# Side-chain changes in a minibinder against a bacterial cupin type-2 domain-containing protein

Target sequence: MIKSNYSSSLEFTTKDGSSIRELMHPNQQGNSQQSLAEARVAPGLLTALHKHPVSEELYYIVSGQGEMTLDQEVFAVLKGDVVCIPPNSAHQILNTGEEDLVFLCCCSPPYSDQDTILL

Starting binder, 81 residues: SRETREKISYTKQQIRIVGRAIRIREARLKRLKANPQGTDAQIAKVKKILRTLRRMYRELLARLAALKVQLAAEIAAGDNQ

Modelled complex:
Amino acid sequence: MIKSNYSSSLEFTTKDGSSIRELMHPNQQGNSQQSLAEARVAPGLLTALHKHPVSEELYYIVSGQGEMTLDQEVFAVLKGDVVCIPPNSAHQILNTGEEDLVFLCCCSPPYSDQDTILL
Amino acid sequence: SRETREKISYTKQQIRIVGRAIRIREARLKRLKANPQGTDAQIAKVKKILRTLRRMYRELLARLAALKVQLAAEIAAGDNQ
């Protein structure tokens, strides 16, 4: 059985005050096809613009509000929205609210630094 | 190079996005200050958000300047794709 727990998962705080909590990844839990992480972006922060040449990514917005850039499109996101980020699509998200913007990131194939290009 | 030109374009877009966010928050702060009852915590929160946004704005301007220097050096060296 492959199971992880939110509260026992390590949360890494970035220099800008946002954080990543990796909930399931092959490297830690031994699953194979996907990874799942929670991202938490402090009010006013804009995440780094980047792309994943191979993986498809889904964002599920758990709470808060933001403005997402996906390639040439800029649009609002709020709780309950799900966004598909196709492979090789440049993306970033700005927290436009006054509380943390919290979303889940699912990547298939699993997230890797090798498949992450900063722009 | 093409890569450097693309980074410049992305950085200019980010500057516009953060700049607009600053203006929106400055307007919100002005409205909050005009109504002081029950808003001290809100004012402090918006001021913190503005500090974050202004720091990012300065960093993006510095990045843009650095990228323009890099592009000029690439052009001088004949790397102009």

The site on this cupin combines strand residues (including E67, V74 and Q92) with loops, chiefly the uncharged P43 to L46 stretch and T96 to E99, which ends in a pair of glutamates. The target's last residue, L119, also takes part. The binder meets this surface with helices 1 and 2.

All structures and binding effects here are model predictions, so experiments could show something different. Each mutant is made from the current lead, meaning the best design so far, and compared with it.

## 1. I49->V

In helix 2, binder I49 rests against target P43 and E98. The interaction made by the I49->V variant is predicted to lose a great deal of strength against the starting design, so isoleucine stays. Valine still reaches P43 but loses E98. It is only a methyl group smaller, which suggests that spanning these loops takes a close fit.

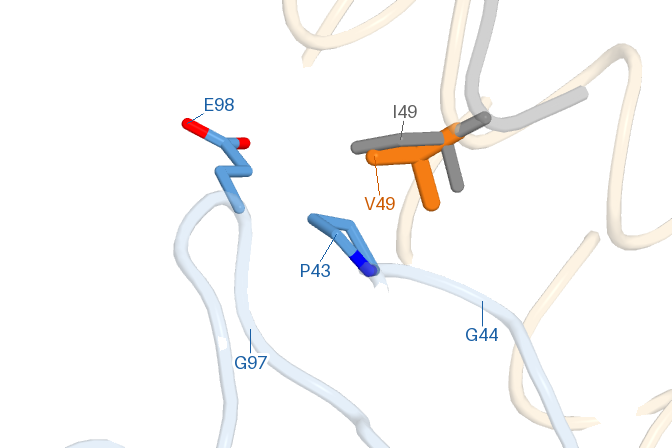
I49->V near target P43, G44, G97 and E98, with the old side chain gray, the new one orange and target residues blue. Throughout, dashed lines are the polar contacts of just the one model drawn; the text follows the consensus of the predictions, so the two can differ.

## 2. R25->K

Binder R25, in helix 1, hydrogen bonds to the backbone of target T96. Honestly, the R25->K mutant looks like an improvement in the predictions, and it becomes the current lead. Lysine keeps that bond and adds a salt bridge to target E98, although binder R28 stops packing against that glutamate. The shorter side chain probably places its charge where it can serve both partners.

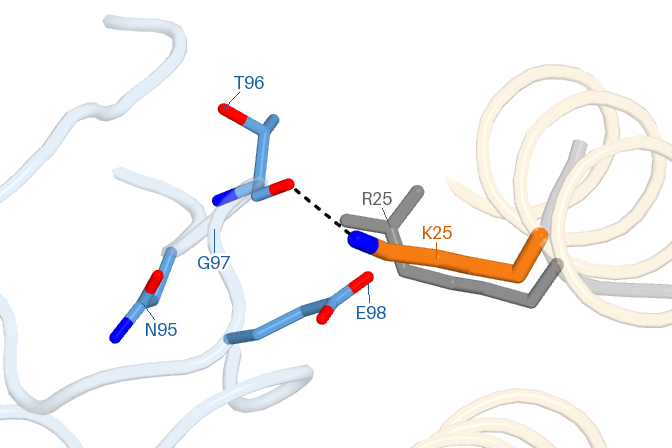
R25->K beside target N95, T96, G97 and E98.

## 3. R63->Q

Binder R63 reaches from helix 2 to hydrogen bond with the backbone of target L119. Introduced into the binder, R63->Q gives a lower predicted affinity and is dropped. Glutamine makes no lasting contact, probably for lack of reach. Binder Q13 picks up target Q72 and V74, and binder I17 meets target L94, but these gains apparently do not cover the loss.

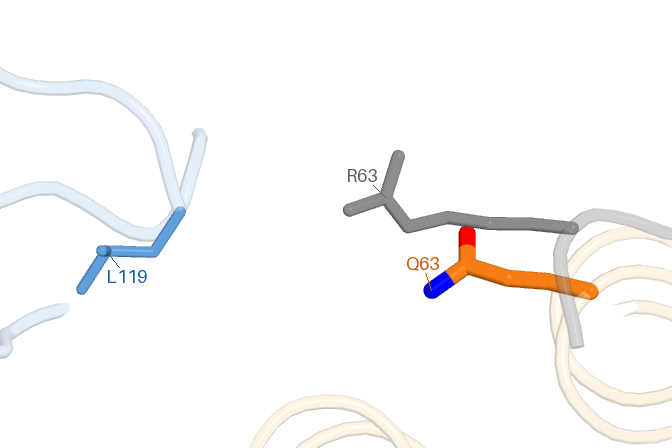
R63->Q with target L119.

## 4. K33->Q

Binder K33 sits in helix 1 without any persistent target contact. K33->Q leaves modelled binding about unchanged, and the lead keeps lysine. Glutamine does not engage the target either, so this charge seems to matter little to the interface.

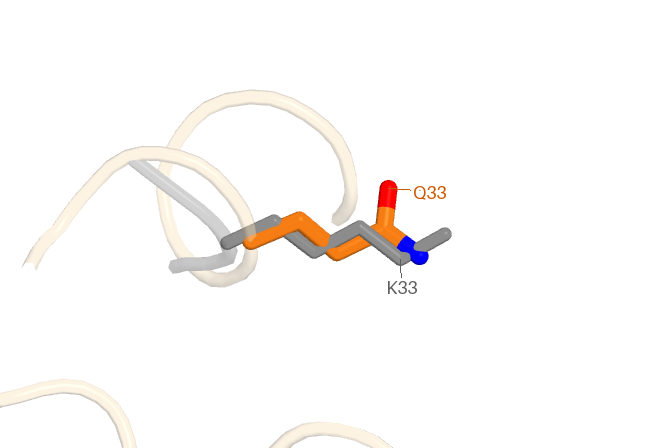
K33->Q, with no target residue near enough to be drawn.

## 5. K25->M

Binder K25 holds both the T96 backbone and the E98 side chain of the target. The interaction made by the K25->M variant is computed to be far weaker than the lead's, so lysine remains. The mutant cannot be placed reliably on the target, leaving no contacts to read. Methionine has similar length but neither a charge nor a side-chain hydrogen bond donor, which is the likely problem.

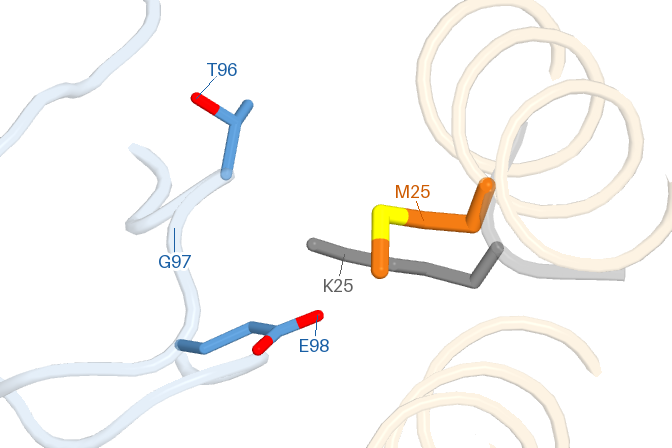
K25->M with target T96, G97 and E98.

## 6. R20->W

In helix 1, binder R20 forms a salt bridge with target E67, a strand residue. The R20->W mutant looks like a step backward in the model and is set aside. Tryptophan only grazes target E67 and T96, while binder Q13 gains packing against target V74. Either the missing charge or the bulky ring could be responsible, and this mutant alone cannot separate them.

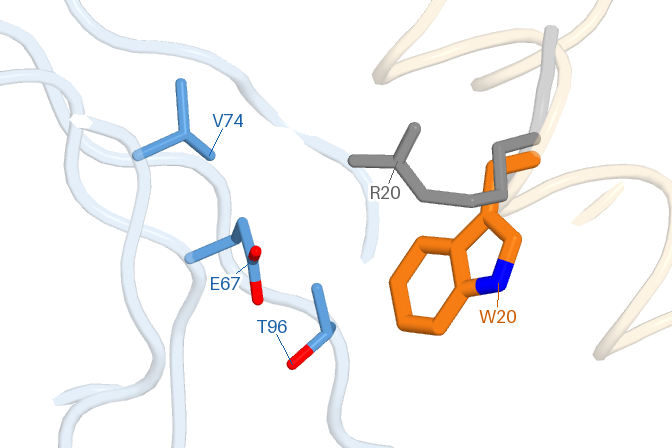
R20->W near target E67, V74 and T96.

## 7. K25->S

This change puts a short hydroxyl side chain where binder K25 links target T96 and E98. Introduced into the binder, K25->S gives a predicted affinity that is badly compromised, and the lead stands. Serine merely brushes target G44, and the binder shifts.

In the new position, binder Q13 bonds to the target Q72 backbone and binder I17 meets target L46 and T69. Binder Y10, Q14 and K45 lose their packing against target A90, L46 and E98, respectively. Polarity alone seems insufficient at position 25, where a long, positive side chain may help hold the binder in register.

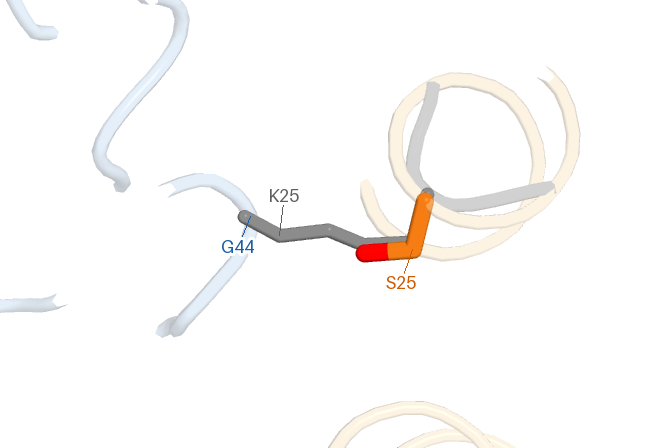
K25->S near target G44, with the old binder laid onto the new pose.

## 8. Y10->L

Binder Y10, in helix 1, lies against target L49 and A90. Y10->L weakens predicted binding, so tyrosine is kept. Leucine retains L49 but loses A90, suggesting that hydrophobicity is not enough and that the ring's length helps cover both loop residues.

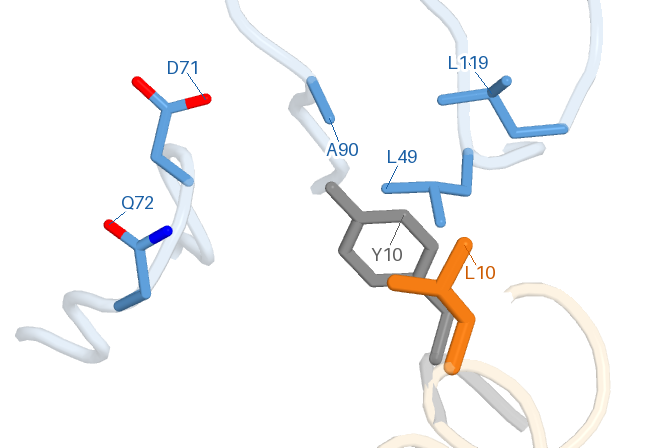
Y10->L among target L49, D71, Q72, A90 and L119.

## 9. Q14->E

Binder Q14, in helix 1, packs against target L46 and Q92 and hydrogen bonds to the latter. The interaction made by the Q14->E variant is expected to keep roughly the lead's strength, and the change is not carried forward. Glutamate preserves those contacts, and binder I17 gains target L94. Both side chains can accept a hydrogen bond, which may be what Q92 needs.

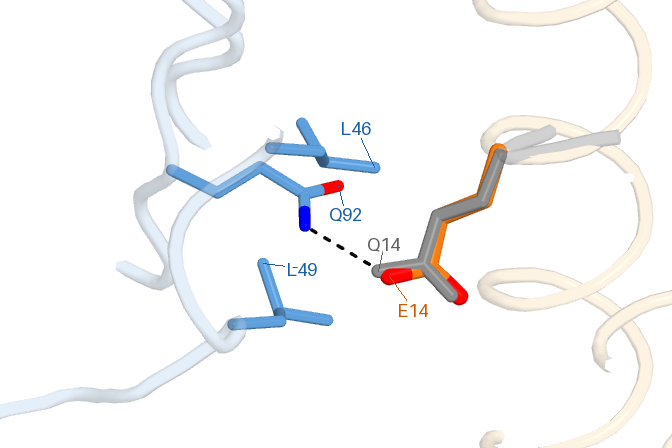
Q14->E with target L46, L49 and Q92.

## 10. V46->K

Binder V46, in helix 2, has only glancing contact with target E98. Honestly, the V46->K mutant looks like a predicted step backward, so valine stays. Lysine packs against E98 and forms a salt bridge with it, but binder R28 loses its own bridge there. Binder K45 also gains a bond to the target E98 backbone, and binder T52 meets target G44. The added charge may simply compete for a glutamate that already has partners.

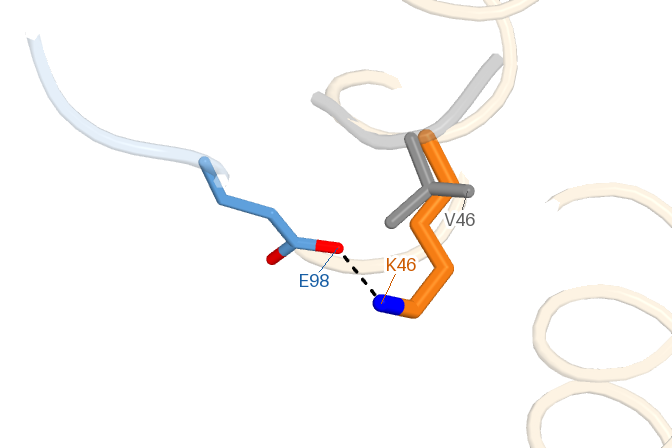
V46->K beside target E98.

## 11. V46->Y

The same binder valine at the edge of target E98 now becomes aromatic. V46->Y gives a computed affinity that is sharply reduced, and it is dropped. Tyrosine packs against E98 and hydrogen bonds to it, and binder K45 and T52 make the same gains as with lysine. However, binder K25 loses its salt bridge to E98 and binder I49 its packing there. Both larger residues at position 46 seem to displace more useful contacts than they add.

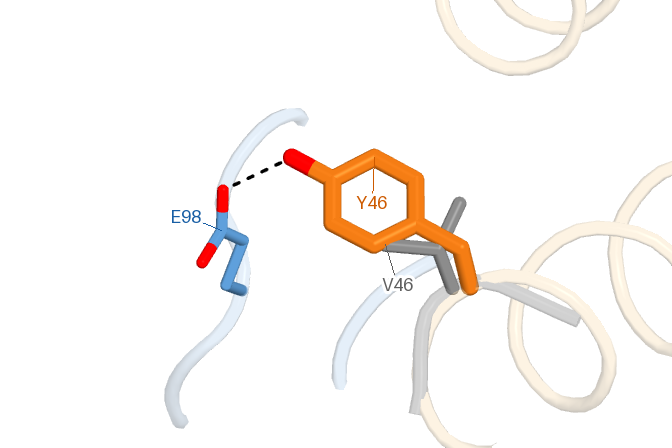
V46->Y beside target E98.

## 12. I49->Y

Binder I49, which spans target P43 and E98, is exchanged for a larger residue. I49->Y greatly weakens predicted binding and is not kept. No dependable bound arrangement emerges, so contacts cannot explain the result. Taken with valine, it suggests a space that tolerates neither trimming nor a bulky ring.

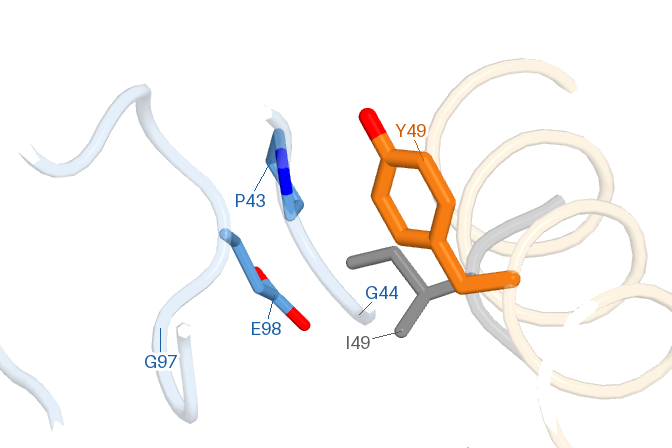
I49->Y with target P43, G44, G97 and E98.

## 13. R28->N

Binder R28, about a turn from K25 along helix 1, forms a salt bridge with target E98. The interaction made by the R28->N variant loses modelled strength, so arginine stays. Asparagine has no stable hold on the target, and binder K25 loses its bridge to E98 too. The neighboring positive residues may work together to position that glutamate.

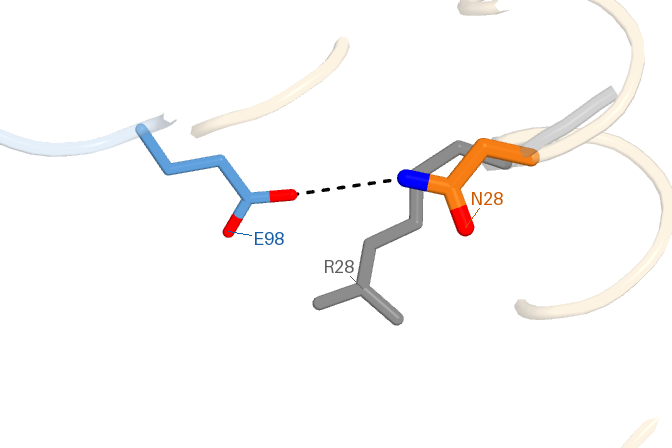
R28->N with target E98.

## 14. K45->R

In helix 2, binder K45 lies against target E98 and pairs with the charge of target E99. The K45->R mutant looks like a wash in the predictions, and the lead is unchanged. Arginine keeps the packing but loses the salt bridge. That bridge may contribute little, or the retained positive charge may still suit this acidic loop.

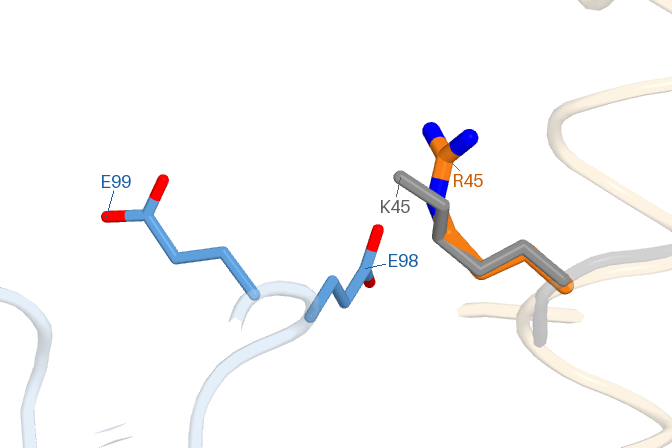
K45->R near target E98 and E99.

## 15. R63->V

Here a small branched residue replaces binder R63, which bonds to the target L119 backbone. Introduced into the binder, R63->V gives a much poorer predicted affinity and is discarded. Valine makes no lasting contact, though binder Q13 and I17 gain target V74 and L94, respectively. Glutamine loses the same bond at less cost, so valine's lower helix propensity may add to the penalty.

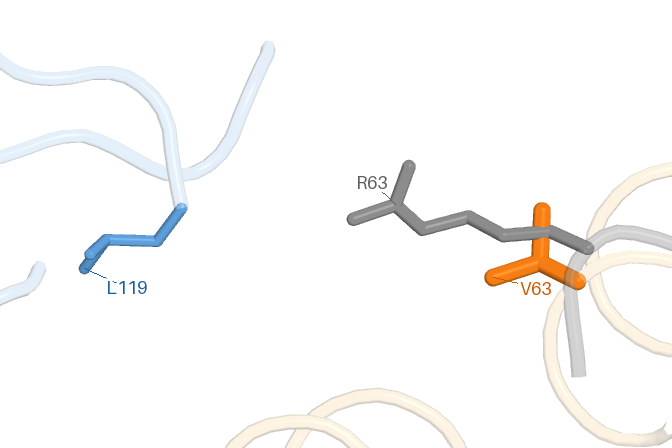
R63->V with target L119.

## 16. M56->Q

Binder M56, in helix 2, makes hydrophobic contact with target L45 and L46. M56->Q strengthens predicted binding and joins K25 in the new lead. Glutamine still rests against L45 and now hydrogen bonds to the backbone of target G44 and L46, while binder T52 gains packing against G44. Despite its leucines, this loop offers polar backbone groups, and an amide that can both donate and accept probably matches them better than methionine.

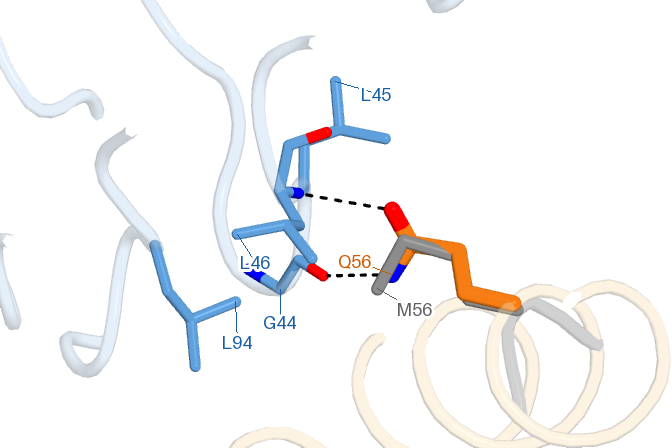
M56->Q among target G44, L45, L46 and L94.

## 17. Q14->E

With Q56 in place, binder Q14 still contacts target L46 and hydrogen bonds to target Q92. The interaction made by the Q14->E variant is predicted to roughly match the new lead's, so glutamine stays. Glutamate again keeps the contacts, and binder I17 again gains target L94. The added charge appears tolerated in both backgrounds.

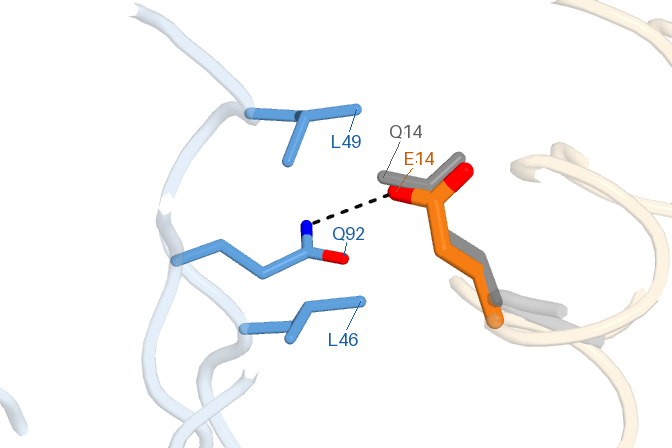
Q14->E near target L46, L49 and Q92.

## 18. R20->A

Binder R20, the salt bridge partner of target E67, is cut back to a methyl group. Honestly, the R20->A mutant looks like a wash in the model, and the lead keeps arginine. Alanine makes no persistent contact, so the bridge seems dispensable. Tryptophan's earlier penalty therefore more likely reflects bulk than lost charge, although it was tested on the previous lead.

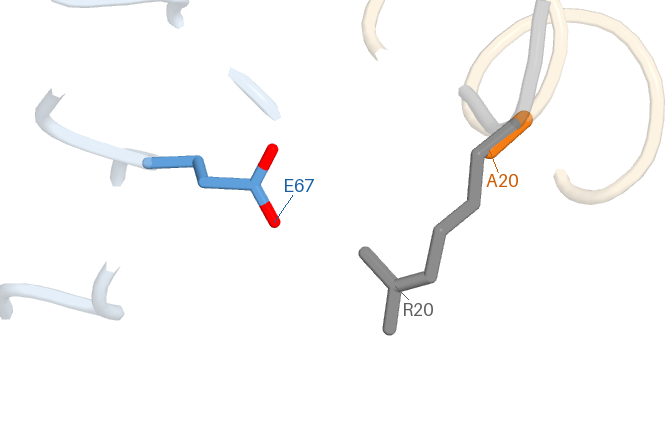
R20->A with target E67.

## The final design and what the target wants

The best design overall is R25->K/M56->Q, which is predicted to bind far better than the start and has a confidently modelled interface.

Final sequence: SRETREKISYTKQQIRIVGRAIRIKEARLKRLKANPQGTDAQIAKVKKILRTLRRQYRELLARLAALKVQLAAEIAAGDNQ

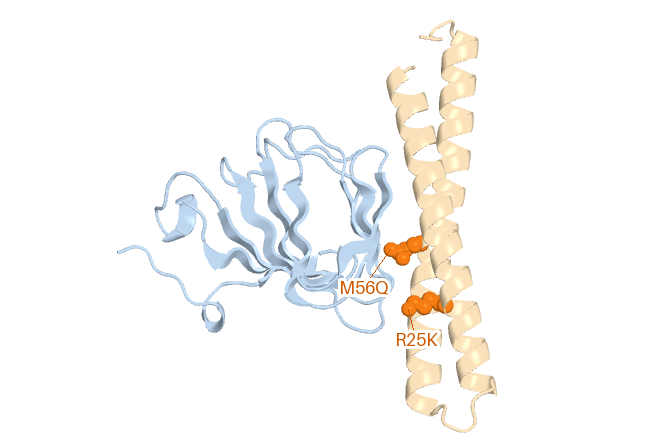
The whole final complex, with the target pale blue, the binder pale orange and the changed side chains, K25 and Q56, as orange spheres.

At the target's T96 to E99 loop, the predictions favor long, positive binder side chains: lysine at 25, reaching both the T96 backbone and E98, supported by arginine at 28. Along the target's P43 to L46 loop, they favor a closely fitting isoleucine at binder position 49 and a backbone-bonding glutamine at 56. They also prefer the binder's tyrosine at 10 and arginine at 63, although the latter's bond to target L119 is not among the final model's steady contacts.

There is more freedom at binder positions 14 (Q or E), 20 (R or A), 33 (K or Q) and 45 (K or R). The predictions argue against uncharged replacements at 25, 28 or 63, resizing 49, and placing a bulky ring at 20. They also favor keeping 46 small, since new contacts from there to target E98 come at the expense of existing ones.